Engineer: Which surface of the target does this binder cover? The target is superoxide dismutase [Cu-Zn] from Dikarya, and the binder is an 80-residue minibinder.
Target sequence: MVKAVTVLRGDAKVSGTVIFEQASEGAPTTITYDITGNDANAKRGFHIHTFGDNTNGCTSAGPHFNPFGKTHGAPSDEARHVGDLGNIETDAQGNAKGTITDSLVQLIGPNSVIGRTVVVHAGTDDLGKGDNEESLKTGNAGPRPACGVIGISS
Starting binder: SSYLENLREANALFDQEDWREFYALAQRSYRRLFRRYLAAGLVRSQAEFDAFEAAYWREYDRMLARFIRRVRRRRRRRHR

Predicted structure:
């Protein structure tokens, strides 16, 4: 069992925690998020980015983590980045709390996401279904108001 | 577009080791380009960051096309 955690912070009022748990190498990773301060009833892009480098806010974190050279997609798509976790959905109070189980995100092995960055975007991820080339790179999810480096948890 | 054509070709041609090698090259390129733009004060606004990312994706496409040719050359050598 490996556990990792990030605390999401930034220049906006969006903040929260994301907890990762993986039983063993190759097992699915359970991702539990509790994020506050977003607009009500919104969908926001939720991705793991390549670098655990927040020295220029969330922009220094780089592009989506994509070690297998895929285009951007939904978590359920065959063609997706490892970091492509879709959208979080906020309630009437601007809170998003939930759990994702994902087989591509790993904490153990050569493509571990520990030391990389979770970003919550200001816009909606079009899940690779937009009508421009940007859709296949970023999902047109827009600015990065909150992010955090994924660290080993106790 | 050449981006989608190159990705399609790469996905038909590259094994996992090829993608690992190319990904390492792409990461180094991103870091170098981002540091250059940052030092020049060209990533202060969202619009400037978007312009930087557009420049990176053009470079990515050029690197990918070059790397495809390299992998093809390796494949021919292995089959001789």
């Amino acid at each position: 069992m490996v556990k990792a955690v990030t605390v999401l912070r930034g220049d906006a009022k969006v903040s929260g925690t994301v907890i990762f748990e993986q039983a063993s190498e190759g097992a699915p990773t359970t991702i539990t998020y509790d994020i506050t301060g977003n607009d009500a009833n919104a969908k926001r892009g939720f991705h793991i980015h390549t670098f655990g480098d927040n020295t220029n806010g969330c922009t220094s974190a780089g592009p989506h983590f994509n070690p297998f050279g895929k285009t951007h997609g939904a978590p359920s798509d065959e063609a997706r980045h490892v970091g492509d976790l879709g959208n979080i959905e906020t309630d009437a109070q601007g809170n998003a709390k939930g759990t994702i189980t994902d087989s591509l995100v790993q904490l153990i092995g050569p493509n571990s996401v520990i030391g990389r960055t979770v970003v919550v975007h200001a816009g909606t991820d079009d899940l690779g279904k937009g009508d421009n080339e940007e859709s296949l790179k970023t999902g047109n999810a827009g600015p990065r108001p909150a992010c955090g480096v994924i660290g080993i948890s106790s | 577009s050449s981006y989608l054509e190159n990705l399609r070709e790469a996905n038909a041609l590259f094994d996992q080791e090829d993608w690992r090698e190319f990904y390492a090259l792409a990461q180094r390129s991103y870091r170098r380009l981002f540091r250059r733009y940052l030092a020049a004060g060209l990533v202060r606004s969202q619009a400037e960051f978007d312009a930087f990312e557009a420049a990176y994706w053009r470079e990515y496409d050029r690197m990918l096309a070059r790397f495809i040719r390299r992998v093809r050359r390796r494949r021919r050598r292995r089959h001789r």

Analyst: It covers a mixed surface. One part is loop, with Thr50, Phe51, Pro63, Pro67 and Phe68 offering greasy and aromatic contacts. Next to it lies a small polar patch, Asn56, Thr59 and Ser60. At the far end the target turns charged, with Glu133, Glu134, Lys137 and Arg144. The binder's helix 2 supplies most of the contacts, including Tyr23, Gln27, Tyr30 and Phe34, while helices 1 and 3 reach the charged end. Every structure and every effect on binding here is a structure prediction model's plausible guess; nothing has been measured.

Engineer: Start on helix 1. Binder Tyr3 lies against target Glu133 and Lys137. Judge the tyrosine 3 to methionine candidate: does predicted binding to the target drop?

Analyst: Yes, it is predicted to drop, so the starting design remains the baseline. Met3 still rests on Lys137 but loses Glu133, and binder Ser1 loses its hydrogen bond to Glu133. Methionine has no aromatic ring or hydroxyl, which probably makes it a poorer partner for this charged pair.

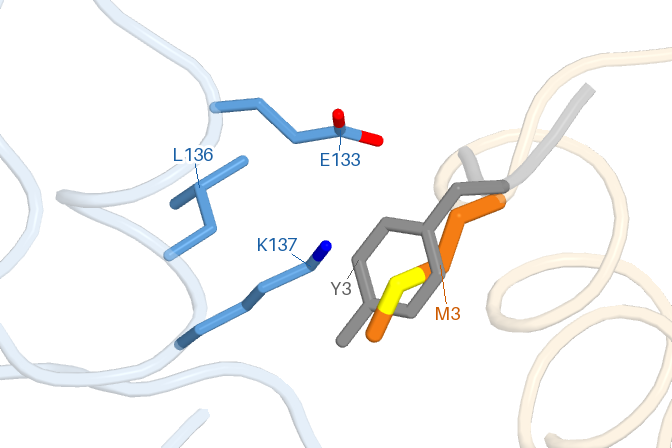
Tyrosine 3 to methionine, with the old side chain in gray, the new one in orange, and target Glu133, Leu136 and Lys137 in blue. The close-ups each come from a single predicted structure, whose polar contacts are dashed; some don't hold up in repeat predictions, and the text doesn't count them.

Engineer: Now two swaps together: tyrosine 30 to valine on helix 2 and phenylalanine 49 to histidine on helix 3. Tyr30 covers target Phe51, Gly62 and Pro63; Phe49 covers Thr59 and Arg144. What does the pair do to predicted affinity?

Analyst: Lowers it, by a large margin, and the baseline stays. The model can't place this candidate reliably, so there are no new contacts to interpret. Both swaps remove aromatic bulk or greasiness, a possible cause, but the pair can't say which matters more.

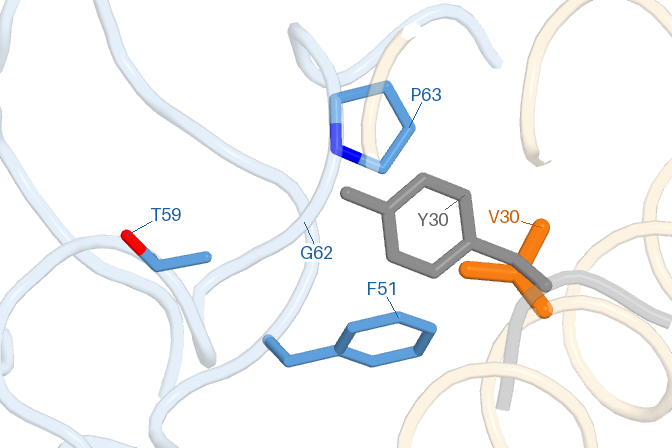
Tyrosine 30 to valine, with target Phe51, Thr59, Gly62 and Pro63.

Engineer: Back to Tyr3, on Glu133 and Lys137. It becomes asparagine, while leucine 38 on helix 2, which only grazes target Asn56, becomes phenylalanine. How well does this binder bind?

Analyst: Probably much less well than the baseline, which is kept. Asn3 makes only slight contact with Glu133 and Lys137, and Phe38 does no more than Leu38 did. Binder Leu42 now rests on Asn56, and Val43 hydrogen-bonds to it through its backbone, yet neither rescues the prediction. The small asparagine probably covers too little, though the swaps aren't separated.

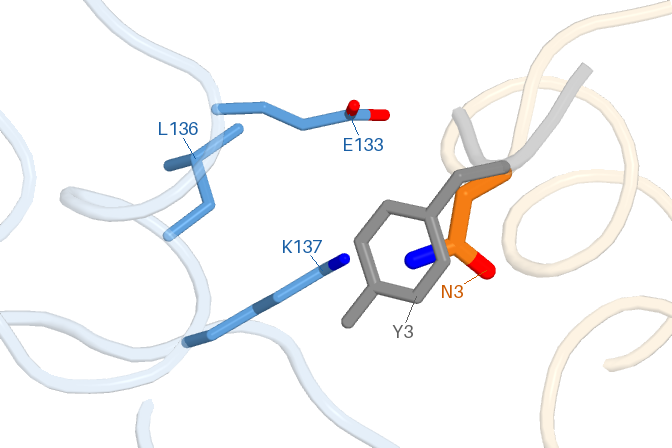
Tyrosine 3 to asparagine, with target Glu133, Leu136 and Lys137.

Engineer: Next, serine 1 to aspartate in the leading loop, plus phenylalanine 34 to leucine on helix 2. Ser1 hydrogen-bonds to target Glu133; Phe34 packs against Asn56, Thr59 and Ser60. Does predicted binding drop?

Analyst: Yes, it drops, and the baseline is unchanged. Asp1 puts a negative charge near the negative Glu133, and Leu34 keeps only Ser60. Binder Tyr23 and Leu38 pick up packing on Thr50 and Asn56. Repulsion and lost aromatic surface may both contribute; the pair can't divide the blame.

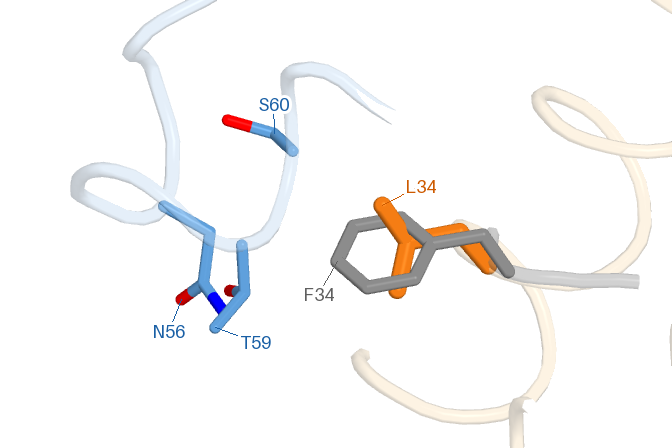
Phenylalanine 34 to leucine, with target Asn56, Thr59 and Ser60.

Engineer: Tyrosine 3 to aspartate, alone. The tyrosine touches Glu133 and Lys137, one negative and one positive. Tell me what the swap does to predicted affinity for the target.

Analyst: Lowers it sharply; the baseline holds. Asp3 gains a salt bridge with Lys137 but sits near the like-charged Glu133. The likely reading is that one attraction doesn't repay the repulsion and the lost ring.

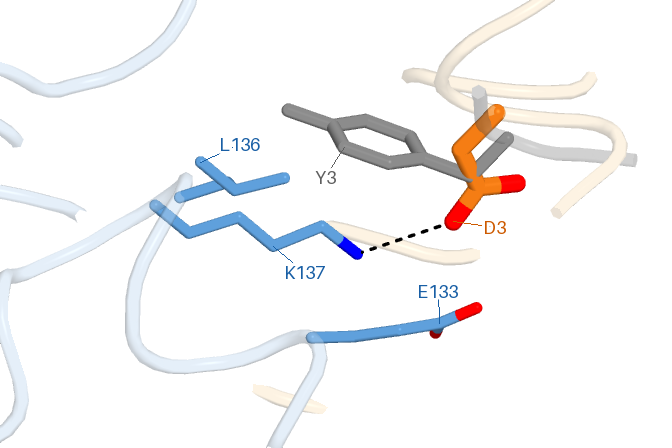
Tyrosine 3 to aspartate, with target Glu133, Leu136 and Lys137.

Engineer: Then the opposite charge: tyrosine 3 to arginine, together with phenylalanine 34 to leucine. Tyr3 touches Glu133 and Lys137, and Phe34 covers Asn56, Thr59 and Ser60. After both, how well does the binder bind?

Analyst: Probably far less well than the baseline, which stays. Arg3 lies against Lys137, a like charge, and no longer contacts Glu133. Leu34 again keeps only Ser60, despite new contacts to Asn56 from Leu38 and the backbone of Val43. Charge repulsion at Lys137 is a plausible part of the loss, but leucine 34 may share it.

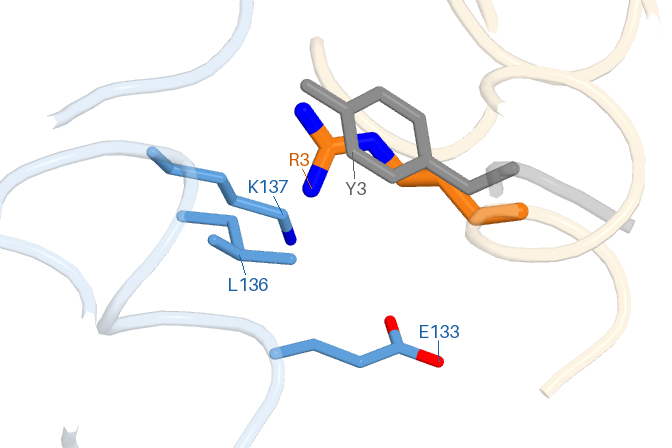
Tyrosine 3 to arginine, with target Glu133, Leu136 and Lys137.

Engineer: Tyrosine 30 to tryptophan, on its own. Tyr30 covers Phe51, Gly62 and Pro63. Does predicted binding drop?

Analyst: No, it climbs, and this candidate becomes the baseline. Trp30 keeps all three contacts and adds Ser60. Its larger aromatic surface probably suits this patch of phenylalanine and proline.

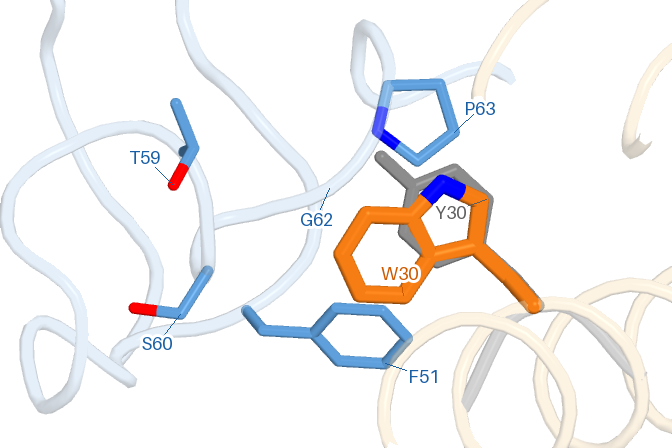
Tyrosine 30 to tryptophan, with target Phe51, Thr59, Ser60, Gly62 and Pro63.

Engineer: With Trp30 in place, phenylalanine 34 to glutamine. Phe34 packs on Asn56, Thr59 and Ser60. What happens to predicted affinity?

Analyst: It falls a long way, so the Trp30 baseline stands. Gln34 keeps only Ser60, and Trp30 loses its own contact there. Leu38 gains Asn56. This swap is alone, so the loss belongs to it: a polar chain probably can't replace the phenylalanine's greasy aromatic surface.

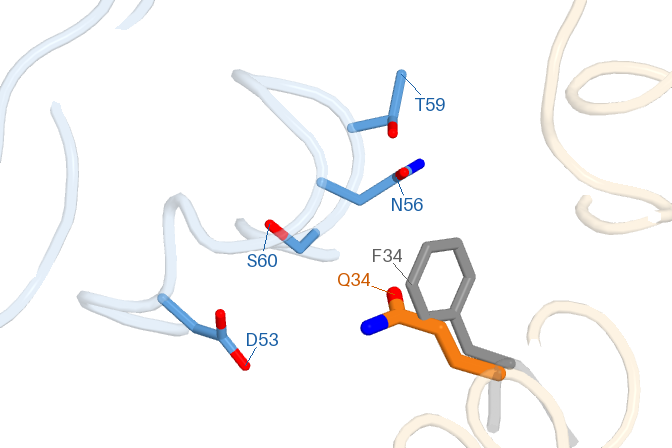
Phenylalanine 34 to glutamine, with target Asp53, Asn56, Thr59 and Ser60.

Engineer: Two neighbors on helix 2: tyrosine 23 to phenylalanine and glutamine 27 to leucine. Tyr23 hydrogen-bonds to Thr50 and to the backbone of Asn66, and packs on Phe65, Asn66 and Pro67. Gln27 packs on Thr50 and Phe51. How well does this candidate bind?

Analyst: Probably less well than the baseline, which is retained. Phe23 keeps Asn66 and Pro67 but loses both hydrogen bonds and Phe65. Leu27 keeps its two contacts, while distant Tyr3 loses Glu133. The missing hydroxyl may matter, though the swaps aren't tested apart.

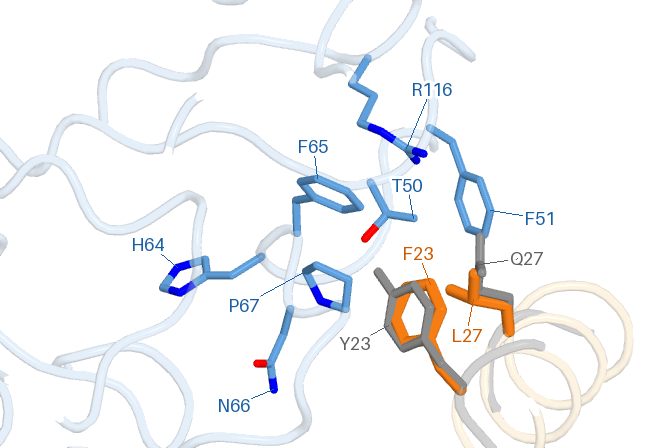
Tyrosine 23 to phenylalanine and glutamine 27 to leucine, with target Thr50, Phe51, His64, Phe65, Asn66, Pro67 and Arg116.

Engineer: Glutamine 27 to arginine, with leucine 38 to tyrosine. Gln27 rests on Thr50 and Phe51; Leu38 only grazes Asn56. Judge the pair: does predicted binding drop?

Analyst: Yes, heavily, and the baseline doesn't move. Arg27 keeps Phe51 but not Thr50, while Tyr38 gains firmer packing on Asn56. These contacts don't explain so large a fall.

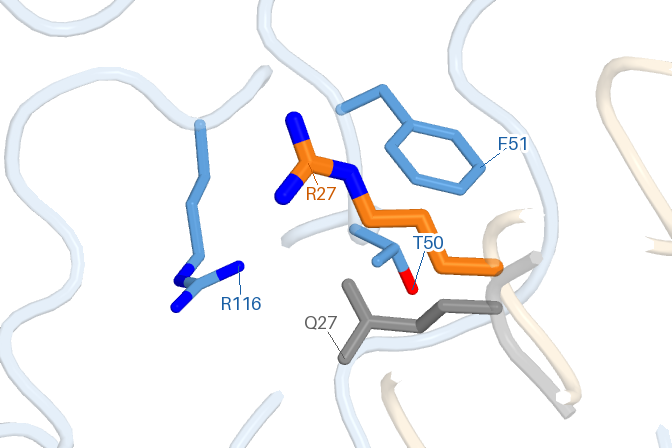
Glutamine 27 to arginine, with target Thr50, Phe51 and Arg116.

Engineer: Leucine 4 to aspartate on helix 1, and phenylalanine 34 to isoleucine. Leu4 packs on target Leu136; Phe34 on Asn56, Thr59 and Ser60. What does this do to predicted affinity?

Analyst: Lowers it greatly; the baseline is kept. Asp4 still touches Leu136, but Ile34 holds no lasting contact, and Trp30 loses Ser60. Tyr3 gains Leu136 and Leu38 gains Asn56. A charge against a greasy leucine and a lost ring both look unfavorable, with no way to apportion them.

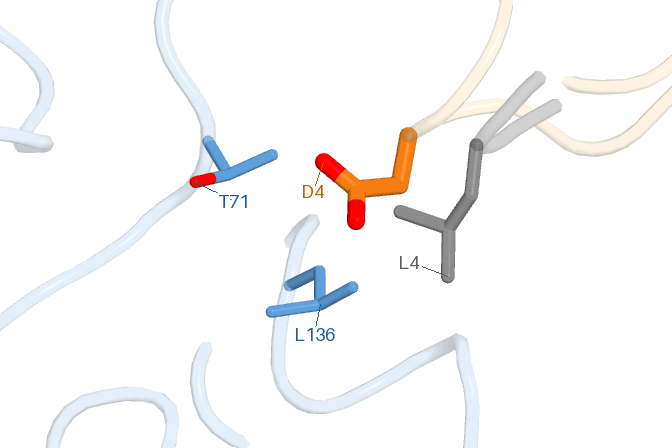
Leucine 4 to aspartate, with target Thr71 and Leu136.

Engineer: Tryptophan 30 to glutamine, with tryptophan 57 to leucine on helix 3. Trp30 covers Phe51, Ser60, Gly62 and Pro63; Trp57 packs on Lys137. How well does it bind?

Analyst: Probably far less well than the baseline, which remains. The model finds no dependable placement, so the new contacts are unknown. Losing two large aromatics is a reasonable suspect, but the pair hides their separate shares.

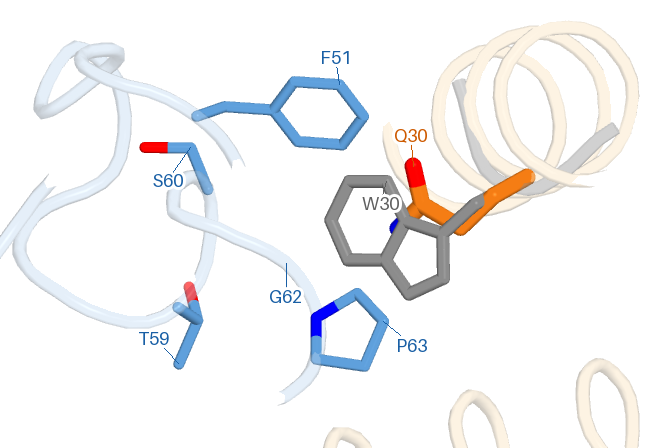
Tryptophan 30 to glutamine, laid onto the earlier design's pose, with target Phe51, Thr59, Ser60, Gly62 and Pro63.

Engineer: Glutamine 27 to serine, and glutamine 46 to methionine on helix 3. Gln27 touches Thr50 and Phe51; Gln46 touches Pro143. Does predicted binding drop?

Analyst: No, it holds steady, and the baseline is left as it is. Ser27 keeps Phe51, Tyr23 gains packing on Thr50, and Met46 still rests on Pro143. With most contact preserved, little change seems reasonable.

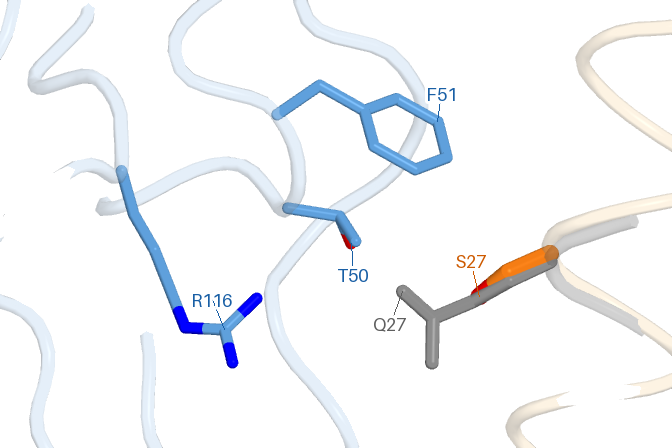
Glutamine 27 to serine, with target Thr50, Phe51 and Arg116.

Engineer: Tyrosine 23 to histidine, with glutamine 27 to aspartate. Tyr23 bonds to Thr50 and the Asn66 backbone and packs on Phe65, Asn66 and Pro67; Gln27 packs on Thr50 and Phe51. Tell me the effect on predicted affinity.

Analyst: Raises it, and both swaps join Trp30 in the new baseline. Yet the listed contacts shrink: His23 keeps Pro67, Asp27 keeps Phe51, and binder Gln16 gains Phe68. The contacts don't explain the gain, and neither swap can claim it alone.

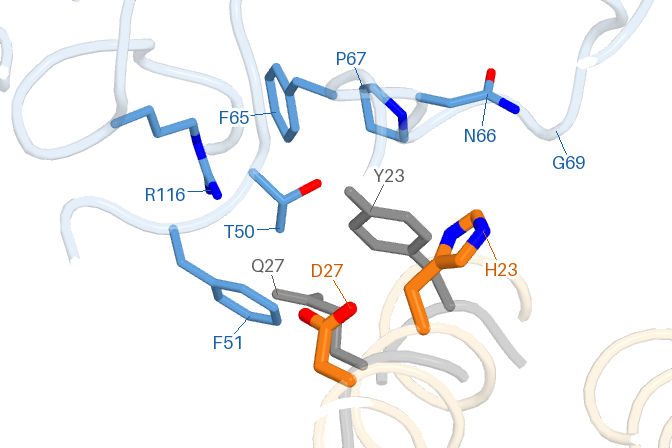
Tyrosine 23 to histidine and glutamine 27 to aspartate, with target Thr50, Phe51, Phe65, Asn66, Pro67, Gly69 and Arg116.

Engineer: From there, tryptophan 19 to methionine on helix 2 and tryptophan 57 to phenylalanine. Trp19 packs on Phe68 and Gly69; Trp57 now on Pro63 and Lys137. How well does this candidate bind?

Analyst: Probably about as well as the baseline, which stays. Met19 keeps both contacts and Phe57 keeps Lys137. Tyr3 gains Leu136 and Asn11 gains Lys70, while Gln16 and His23 lose Phe68 and Pro67. The replacements are still greasy, which may be enough here.

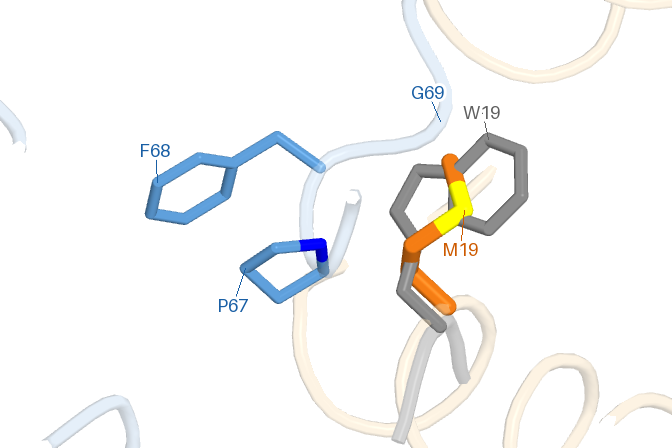
Tryptophan 19 to methionine, with target Pro67, Phe68 and Gly69.

Engineer: On helix 1, arginine 8 to glutamine and asparagine 11 to glycine. Arg8 has no lasting target contact; Asn11 hydrogen-bonds to the backbone of Gly69. Does predicted binding drop?

Analyst: No, it stays level, and the baseline is unchanged. Neither new residue holds the target. His23 gains a hydrogen bond to the Asn66 backbone, while Phe34 loses Thr59. The Asn11 bond is probably not essential.

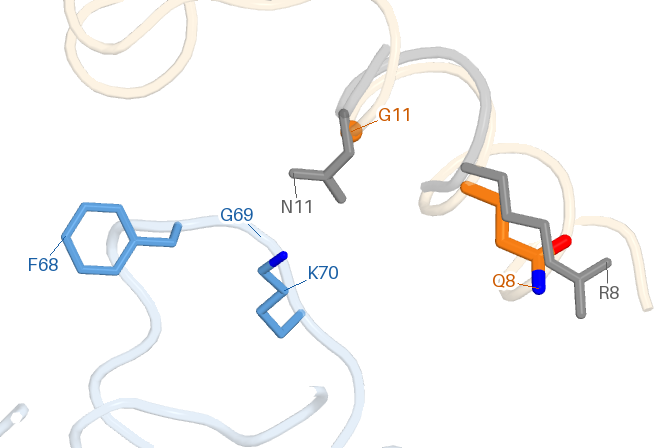
Asparagine 11 to glycine and arginine 8 to glutamine, with target Phe68, Gly69 and Lys70.

Engineer: Glutamine 46 to leucine, alone. Gln46 packs on Pro143. What does it do to predicted affinity?

Analyst: Leaves it about unchanged, so the baseline stays. Leu46 makes the same contact with Pro143, which probably accounts for the flat result.

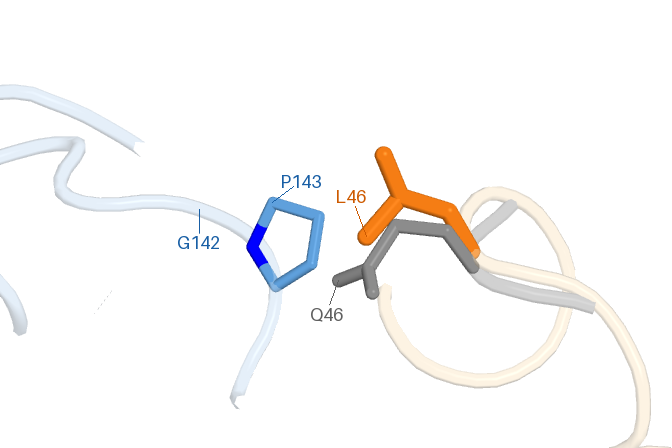
Glutamine 46 to leucine, with target Gly142 and Pro143.

Engineer: No candidates remain. Which design stands as the overall best?

Analyst: The one carrying histidine 23, aspartate 27 and tryptophan 30. It is predicted to bind far better than the starting design.
Final binder: SSYLENLREANALFDQEDWREFHALADRSWRRLFRRYLAAGLVRSQAEFDAFEAAYWREYDRMLARFIRRVRRRRRRRHR

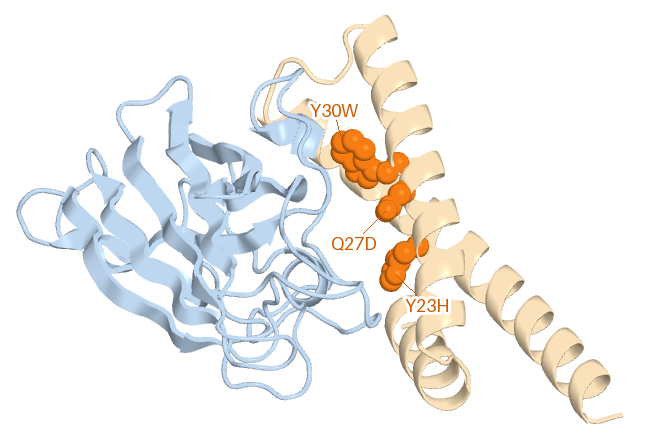
The whole final complex, target in pale blue and binder in pale orange, with the side chains that differ from the start as orange spheres.

Engineer: So what does this target want from a binder?

Analyst: The predictions favor large aromatics at the center of helix 2. Position 30 wants tryptophan over tyrosine, against Phe51, Gly62 and Pro63; valine and glutamine appear there only in pairs that fall badly. Position 34 wants phenylalanine: glutamine alone costs a great deal, and leucine and isoleucine appear only in losing pairs.

Position 3 favors tyrosine between Glu133 and Lys137. Methionine and aspartate each hurt alone, aspartate more, and asparagine and arginine sit in pairs that do badly. Avoid a bare charge there, since the target shows both signs.

Histidine 23 with aspartate 27 is favored as a pair, for reasons the contacts leave open. Position 46 is forgiving, as leucine matches glutamine against Pro143. Positions 19 and 57 together accept methionine and phenylalanine, so tryptophan seems not strictly required at either. Finally, more contacts don't guarantee a better prediction: several losing candidates gain a touch on Asn56 while giving up something that seems to matter more.